# Side-chain replacements in a minibinder against a bacterial protein adenylyltransferase

The target is a bacterial protein adenylyltransferase, or possibly one domain of it. The site is a largely helical surface with neighboring loops, where hydrophobic side chains lie beside several charged ones.

Target sequence: MSKYQFKASDIYLPGTDIPKNRLGIDDAELLHEIETNLLIASYRIQVSELQPDTRFDEAYFIGLHKHTFASLYDWAGEYRSEDMSKGGSLFCLAQHLPAQMKRLFHNLEQEQFLRQANSAAKKHFAERLAYYQCELIALHPFYELNGRITRQFFDLIAIANGY

Starting minibinder, 91 residues: MRFLRRIRLRFGGGYIAFLFLIILAVFARRRGNRRAKRRLEELLDELLDDDGIDDFEEILEELIEEFEDDPEMREALEAAKRGFRRWARRR

The predicted pose of the binder on its target:
């Protein structure tokens, strides 16, 4: 079943939901397994490189997607240039993505990337994290892997806060 | 995978080589190709110990020669070499 109801035709193998990739893989299960292993490897590197002053800004978020998937996809780290929809609802229009992503990460920076002065604010942290995670998922900035990269991004923020 | 516990590579050419080797190792594992899987995991361990690869394309050419008797694995390695060349041109 197609994951998307309105999507770019040029990045997928004709008649399929399988993205074109650098190895020419046309087996969806194999591609998903490769993606999972790339995510695990990239995540472990990112955790090992966290610093007290790591900035969880837009460049960092784009970098997660780029560094994880550049070996596999030509569009890794690049926002989609075509409109997309799921379940009858359009994601953010591609022409508005740059402004909307900039606004979201500006707001996140204004909240100090959710860094807490003390751990007593656990409920507040969880509420703000959920707000930003939902907003970013709704924007859907890349052609694929938005959910998994967004979850990893906020997992890294949580780790940086001691969770 | 054992080598995932030891990842310390910084982002760069060695990092992208590491990811291509992961792709090939997963491919070999899924096809039940124990010989190729073992060889690729050895290379992953060497990459982590040597802190980078200066000529990943040459390594792929050596692997293509090593697996000359394994058409499916040879084709996957050729595809990886083409993919790496495309990545290098766009960076």
């Amino acid at each position: 079943m197609s994951k998307y109801q309105f999507k770019a035709s040029d990045i997928y193998l004709p008649g399929t939901d399988i993205p074109k990739n650098r190895l020419g893989i046309d087996d969806a299960e194999l591609l998903h397994e490769i993606e999972t292993n790339l995510l695990i490897a990239s995540y472990r590197i990112q955790v090992s490189e966290l610093q007290p002053d790591t900035r969880f800004d837009e460049a960092y978020f784009i970098g997660l997607h780029k560094h994880t998937f550049a070996s596999l996809y030509d569009w890794a780290g690049e926002y989609r240039s075509e409109d997309m929809s799921k379940g009858g609802s359009l994601f953010c229009l591609a022409q508005h993505l740059p402004a909307q992503m900039k606004r979201l990460f500006h707001n996140l920076e204004q909240e100090q990337f959710l860094r807490q002065a003390n751990s007593a604010a656990k409920k507040h942290f969880a509420e703000r994290l959920a707000y930003y995670q939902c907003e970013l998922i709704a924007l859907h900035p890349f052609y694929e892997l938005n959910g998994r990269i967004t979850r990893q991004f906020f997992d890294l923020i949580a780790i940086a806060n001691g969770y | 995978m054992r080598f995932l516990r030891r990842i310390r590579l910084r982002f760069g050419g060695g990092y992208i080589a590491f990811l291509f080797l992961i792709i090939l190792a997963v491919f070999a594992r899924r096809r039940g190709n124990r010989r190729a899987k073992r060889r690729l995991e050895e290379l992953l361990d060497e990459l982590l110990d040597d802190d980078g690869i200066d000529d990943f394309e040459e390594i792929l050419e050596e692997l293509i020669e090593e697996f000359e008797d394994d058409p499916e694995m040879r084709e996957a390695l050729e595809a990886a070499k083409r993919g790496f060349r495309r990545w290098a041109r766009r960076r």

The binder lays its first helix across target Leu30, Ile34, Leu38, Ile45 and Ser71, while its fourth helix approaches target Arg22 and Leu23. All structures and binding effects here come from modelling and evaluating interfaces by computer, not from measurement. Each variant is compared with the reference, meaning the best design so far.

## Gly83 to Ile

Replacing binder Gly83 with Ile is predicted to impair binding. The glycine, in the fourth helix, only grazes target Arg22. The variant has no reliable pose to inspect, but a branched side chain may not fit where there was only a hydrogen.

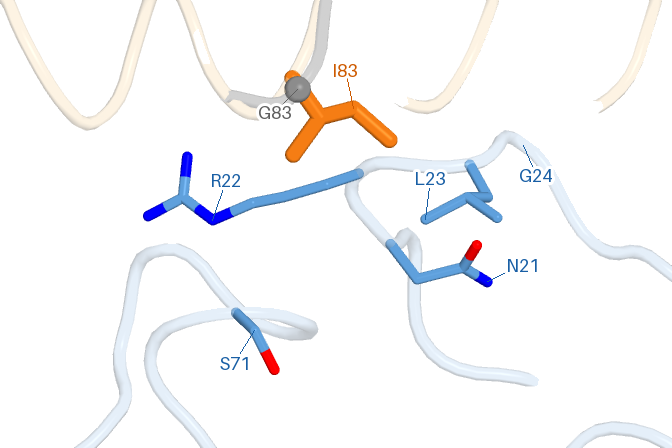
Binder Gly83 to Ile near target Arg22 and Leu23, with the old side chain gray, the new one orange and target residues blue. The close-ups each come from a single predicted structure, whose polar contacts are dashed; some don't hold up in repeat predictions, and the text doesn't count them.

## Val26 to Asp

With Asp in place of binder Val26, predicted affinity falls sharply. The valine, in the first helix, rests against target Glu33, Ile34 and Asn37. No dependable pose emerges, though a carboxylate beside Glu33 would plausibly be repelled as well as costly to bury.

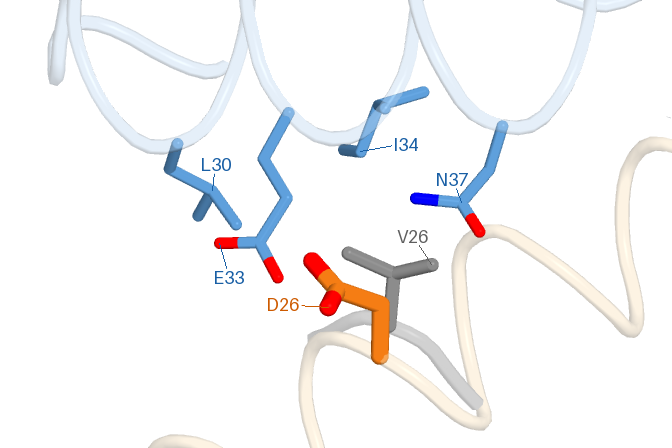
Binder Val26 to Asp beside target Glu33, Ile34 and Asn37.

## Ile22 to Leu and Ala76 to Leu

The variant with Leu at binder positions 22 and 76 ranks lower. Ile22, in the first helix, sits against target Leu38, and Ala76, in the fourth, just reaches target Leu23. Either altered shape or added bulk could be responsible, and the variant's placement is too uncertain to tell.

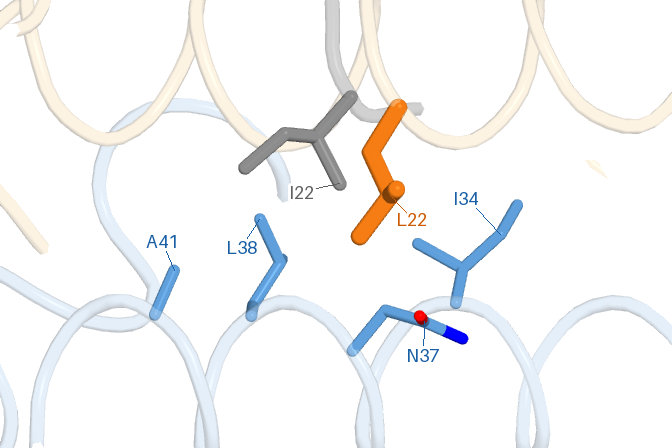
Binder Ile22 to Leu near target Asn37, Leu38 and Ala41.

## Phe18 to Leu and Arg30 to His

Changing binder Phe18 to Leu and Arg30 to His, both in the first helix, is predicted to be tolerated, with about the same rank. Phe18 skims target Ala41, whereas Leu18 meets target Ile45. His30 lies against target Leu30 and Glu33 but lacks the arginine's salt bridges to Glu29 and Glu33.

The binder also shifts, so new packing may offset the lost charge pairs. The starting design remains the reference.

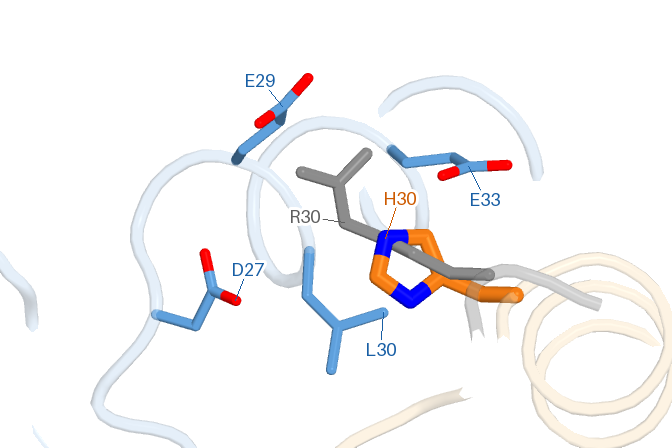
Binder Arg30 to His beside target Glu29, Leu30 and Glu33.

## Ala76 to Phe and Ala80 to Glu

Binder Ala76 to Phe together with Ala80 to Glu makes binding less likely, by the model. Both alanines lightly touch target Leu23 from the fourth helix. The variant cannot be placed with confidence; a ring might crowd this spot, or a charge might suit the leucine poorly.

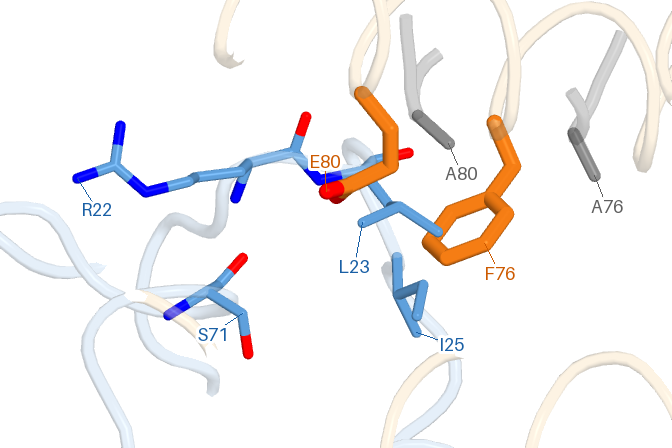
Binder Ala76 to Phe and Ala80 to Glu near target Arg22, Leu23 and Ile25.

## Leu9 to Ser

Ser in place of binder Leu9 is predicted to be damaging. This loop leucine makes only glancing contact with target Ile45 and Glu49, and the variant yields no trustworthy pose. Such slight contacts hardly explain the loss.

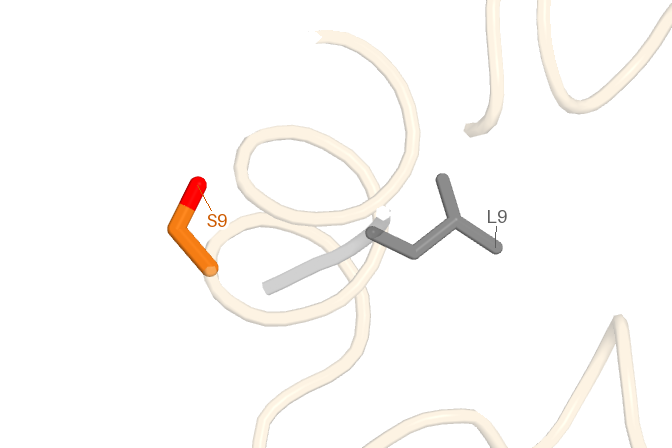
Binder Leu9 to Ser, with no target residue close enough to draw.

## Leu9 to Arg

Replacing binder Leu9 with Arg also lowers predicted affinity. Arginine could in principle pair with target Glu49, but there is no reliable pose to support that. A nearby opposite charge does not guarantee a salt bridge.

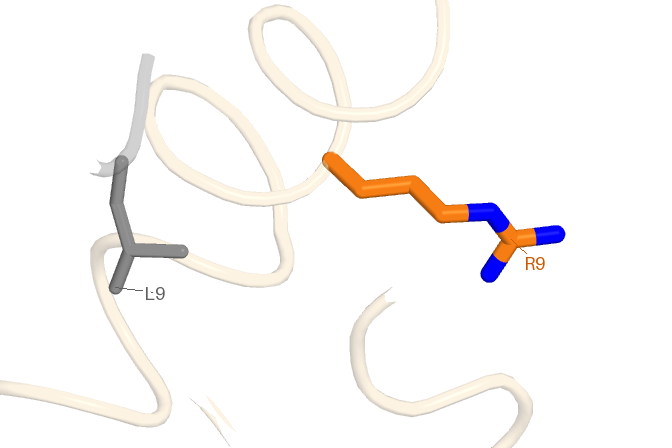
Binder Leu9 to Arg, shown without target residues because none is near enough.

## Ile7 to Val and Phe27 to Ile

Binder Ile7 to Val with Phe27 to Ile is predicted to improve binding greatly. The partners stay the same: loop position 7 lies against target Ile45, and position 27, in the first helix, against target Leu30.

The smaller hydrophobic side chains may fit more comfortably, but the contacts do not explain the gain, and neither replacement can be credited alone. This variant becomes the reference, and both replacements carry forward.

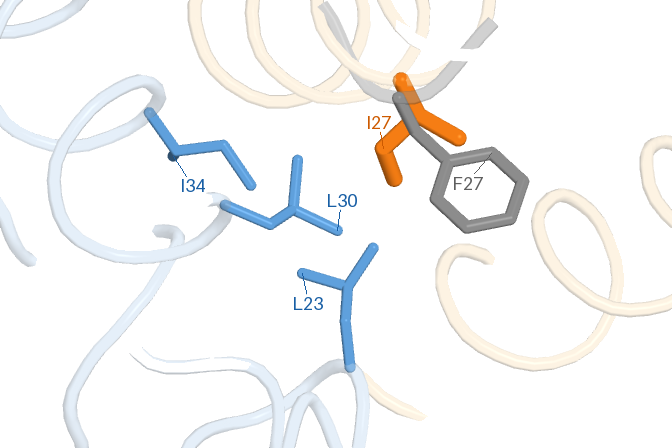
Binder Phe27 to Ile near target Leu23, Leu30 and Ile34.

## Arg5 to Glu

When binder Arg5 becomes Glu, the design ranks far lower. This loop arginine has no persistent target contact, and the variant's pose is unresolved, so contacts offer no explanation. One possibility is that reversing the charge weakens long-range attraction to the target's acidic residues.

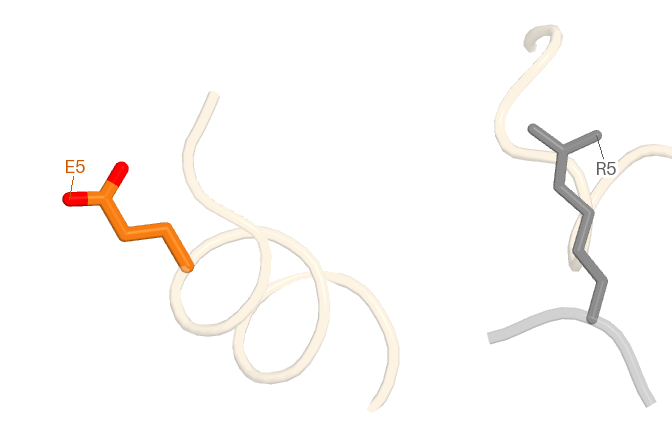
Binder Arg5 to Glu, with no target residue within drawing range.

## Tyr15 to Phe and Arg86 to Lys

Predicted affinity falls with binder Tyr15 changed to Phe and Arg86 to Lys. In the first helix, Phe15 keeps the tyrosine's packing against target Ile45 and His67 but loses its hydrogen bond to the His67 backbone. In the fourth, Arg86 forms a salt bridge with target Asp74 while sitting near the like-charged Arg22; Lys86 holds no lasting contact.

The binder shifts, and its Ile27 leaves target Leu30. Either lost polar interaction could contribute.

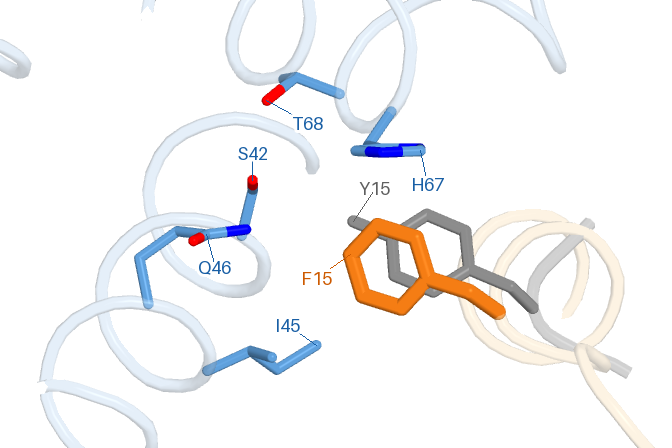
Binder Tyr15 to Phe near target Ile45, His67 and Thr68.

## Gly83 to Ile, with Val7 and Ile27 present

On the current reference, binder Gly83 to Ile is predicted to be severely damaging. Again the glycine only brushes target Arg22, and the variant has no credible pose. Losses in both backgrounds suggest that the fourth helix has little room here.

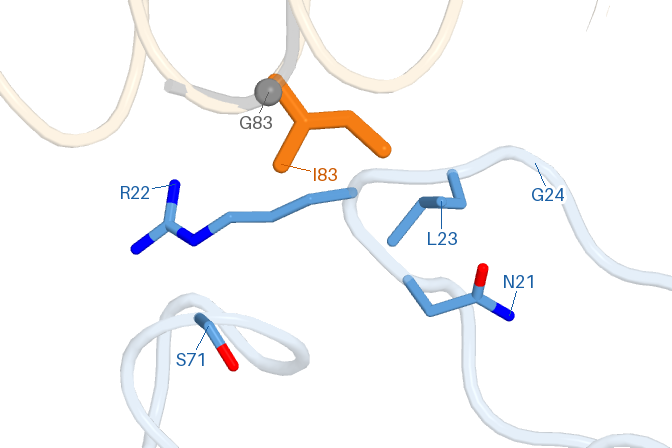
Binder Gly83 to Ile near target Asn21, Arg22 and Leu23.

## Phe20 to Trp and Ile22 to Gly

Binder Phe20 to Trp combined with Ile22 to Gly ranks lower. Trp20 keeps the phenylalanine's partners, target Leu23 and Ser71. Gly22 gives up the isoleucine's packing on target Asn37 and Leu38, leaving a faint touch on Asn37.

Nearby, binder Ile23 loses target Leu23 and Ser71. The larger ring may displace it, and glycine may destabilize the first helix, but these effects cannot be separated.

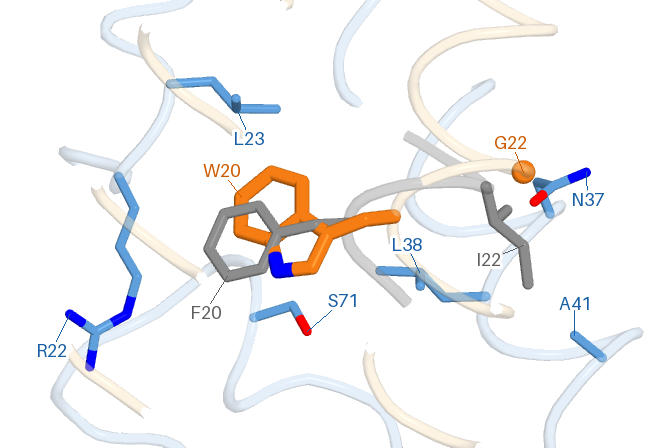
Binder Phe20 to Trp and Ile22 to Gly among target Leu23, Asn37, Leu38 and Ser71.

## Ile23 to Val

Shortening binder Ile23 to Val is predicted to impair binding. From the middle of the first helix, isoleucine reaches target Leu23, Ile34, Leu38 and Ser71, while valine keeps only Ile34 and Leu38. One extra carbon seems to be needed to span this hollow.

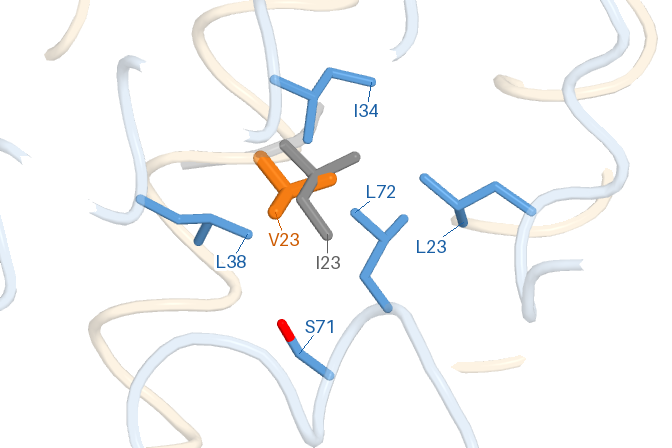
Binder Ile23 to Val among target Leu23, Ile34, Leu38 and Ser71.

## Tyr15 to Phe alone

By the model, binder Tyr15 to Phe on its own makes binding much less likely. The ring still meets target His67, but the backbone hydrogen bond and the contact with target Ile45 are gone. The pose shifts, separating binder Ile27 from target Leu30 and binder Ala79 from target Leu23.

Both Phe15 variants move, which suggests that the hydroxyl helps position the helix. Why the version with Lys86 suffers less is unclear.

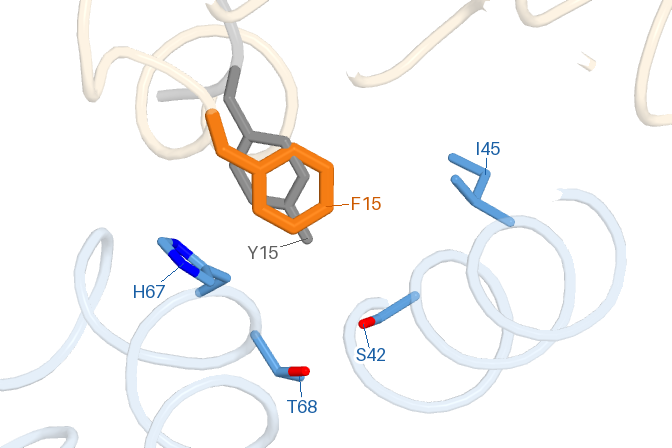
Binder Tyr15 to Phe beside target Ser42, Ile45 and His67.

## Leu9 to Gly

Gly in place of binder Leu9 leaves predicted affinity essentially unchanged. A marginal contact with target Glu49 disappears, while binder Arg10 gains target His67 and binder Arg30 pairs with target Asp27.

The leucine therefore looks dispensable in this reference, so the earlier Ser and Arg results are hard to blame simply on lost hydrophobic contact. The reference keeps Leu9.

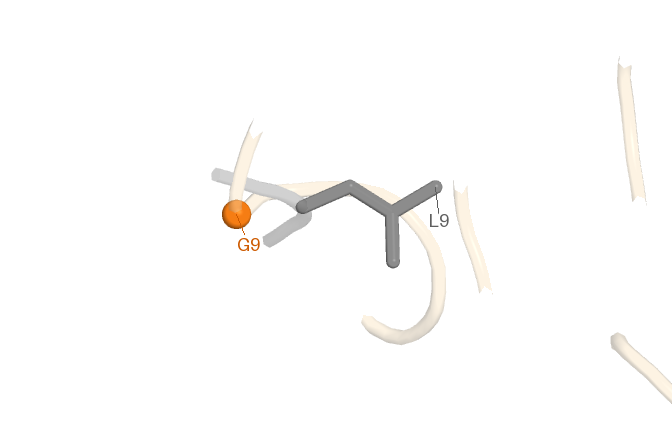
Binder Leu9 to Gly, with no target residue near enough to show.

## Ile22 to Ala and Arg86 to Gln

Replacing binder Ile22 with Ala and Arg86 with Gln is predicted to be damaging. Ala22 no longer reaches target Asn37 or Leu38. Gln86 removes the like-charge encounter with target Arg22 but also the salt bridge to Asp74, and only grazes both. The lost packing, the lost charge pair or both could account for the drop.

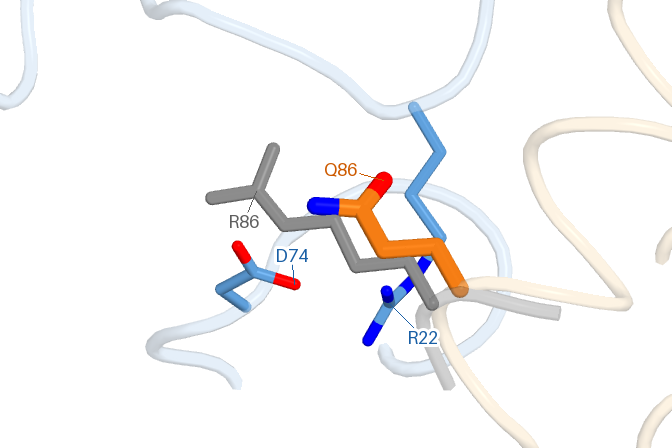
Binder Arg86 to Gln near target Arg22 and Asp74.

## Leu19 to Phe

With Phe in place of binder Leu19, predicted affinity rises sharply. The leucine, in the first helix, contacts target Leu38 and Ser71. Phenylalanine gives up Ser71 but spans target Leu38, Ala41, Ser42, Ile45 and His67, apparently filling a pocket that leucine leaves partly empty.

Elsewhere, binder Phe20 gains target Arg22, binder Ile27 gains target Leu23, and binder Arg30 forms a salt bridge with target Asp27. This variant becomes the reference.

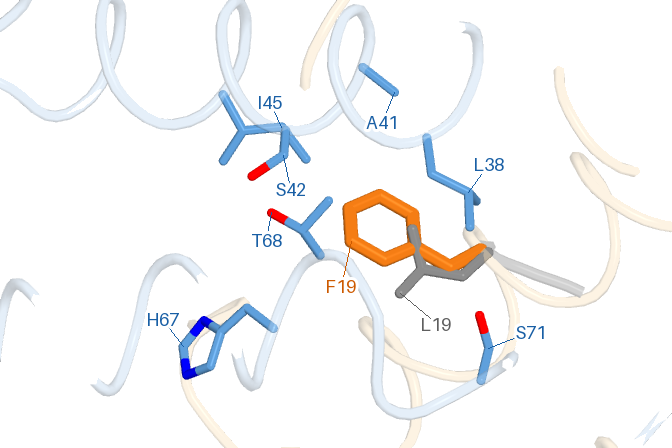
Binder Leu19 to Phe among target Leu38, Ala41, Ser42, Ile45 and His67.

## What this target wants from a binder

The best design carries Ile7 to Val, Leu19 to Phe and Phe27 to Ile. It ranks far above the starting design, with a confidently modelled interface.

Final sequence: MRFLRRVRLRFGGGYIAFFFLIILAVIARRRGNRRAKRRLEELLDELLDDDGIDDFEEILEELIEEFEDDPEMREALEAAKRGFRRWARRR

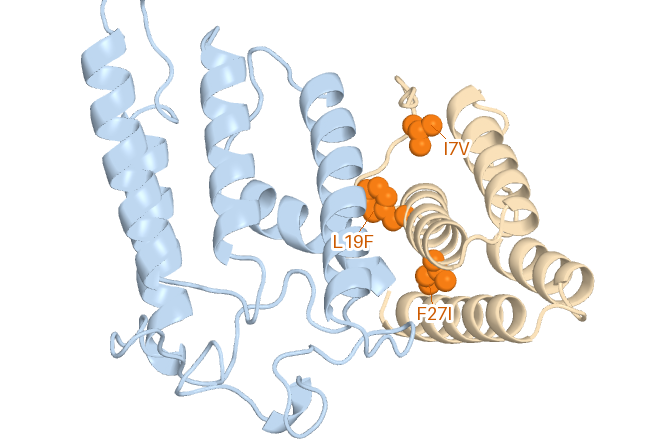
The final complex, with the target pale blue, the binder pale orange and the side chains that differ from the start as orange spheres.

The predictions favor a well-fitted hydrophobic face on the binder's first helix. That means an aromatic ring at 19 for the pocket between target Leu38, Ile45 and His67, Ile rather than Val at 23, and a nonpolar residue at 26 beside target Ile34. Tyr is preferred to Phe at 15, although its hydrogen bond is not evident in the final model. Binder Val7 and Ile27 are supported as a pair, while the case for keeping Phe20 and Ile22 rests on combined replacements.

At the edges, binder Arg29 and Arg30 meet the acidic patch of target Asp27, Glu29 and Glu33, and binder Arg86 and Arg90 pair with target Asp74 and Glu78. Not all these pairs look essential, since His30 is tolerated alongside Leu18.

The predictions argue against acidic residues at binder positions 5 and 26, Ser or Arg at 9, and bulk at 83. Less firmly, they also disfavor shrinking position 22 or enlarging the fourth-helix alanines that face target Leu23.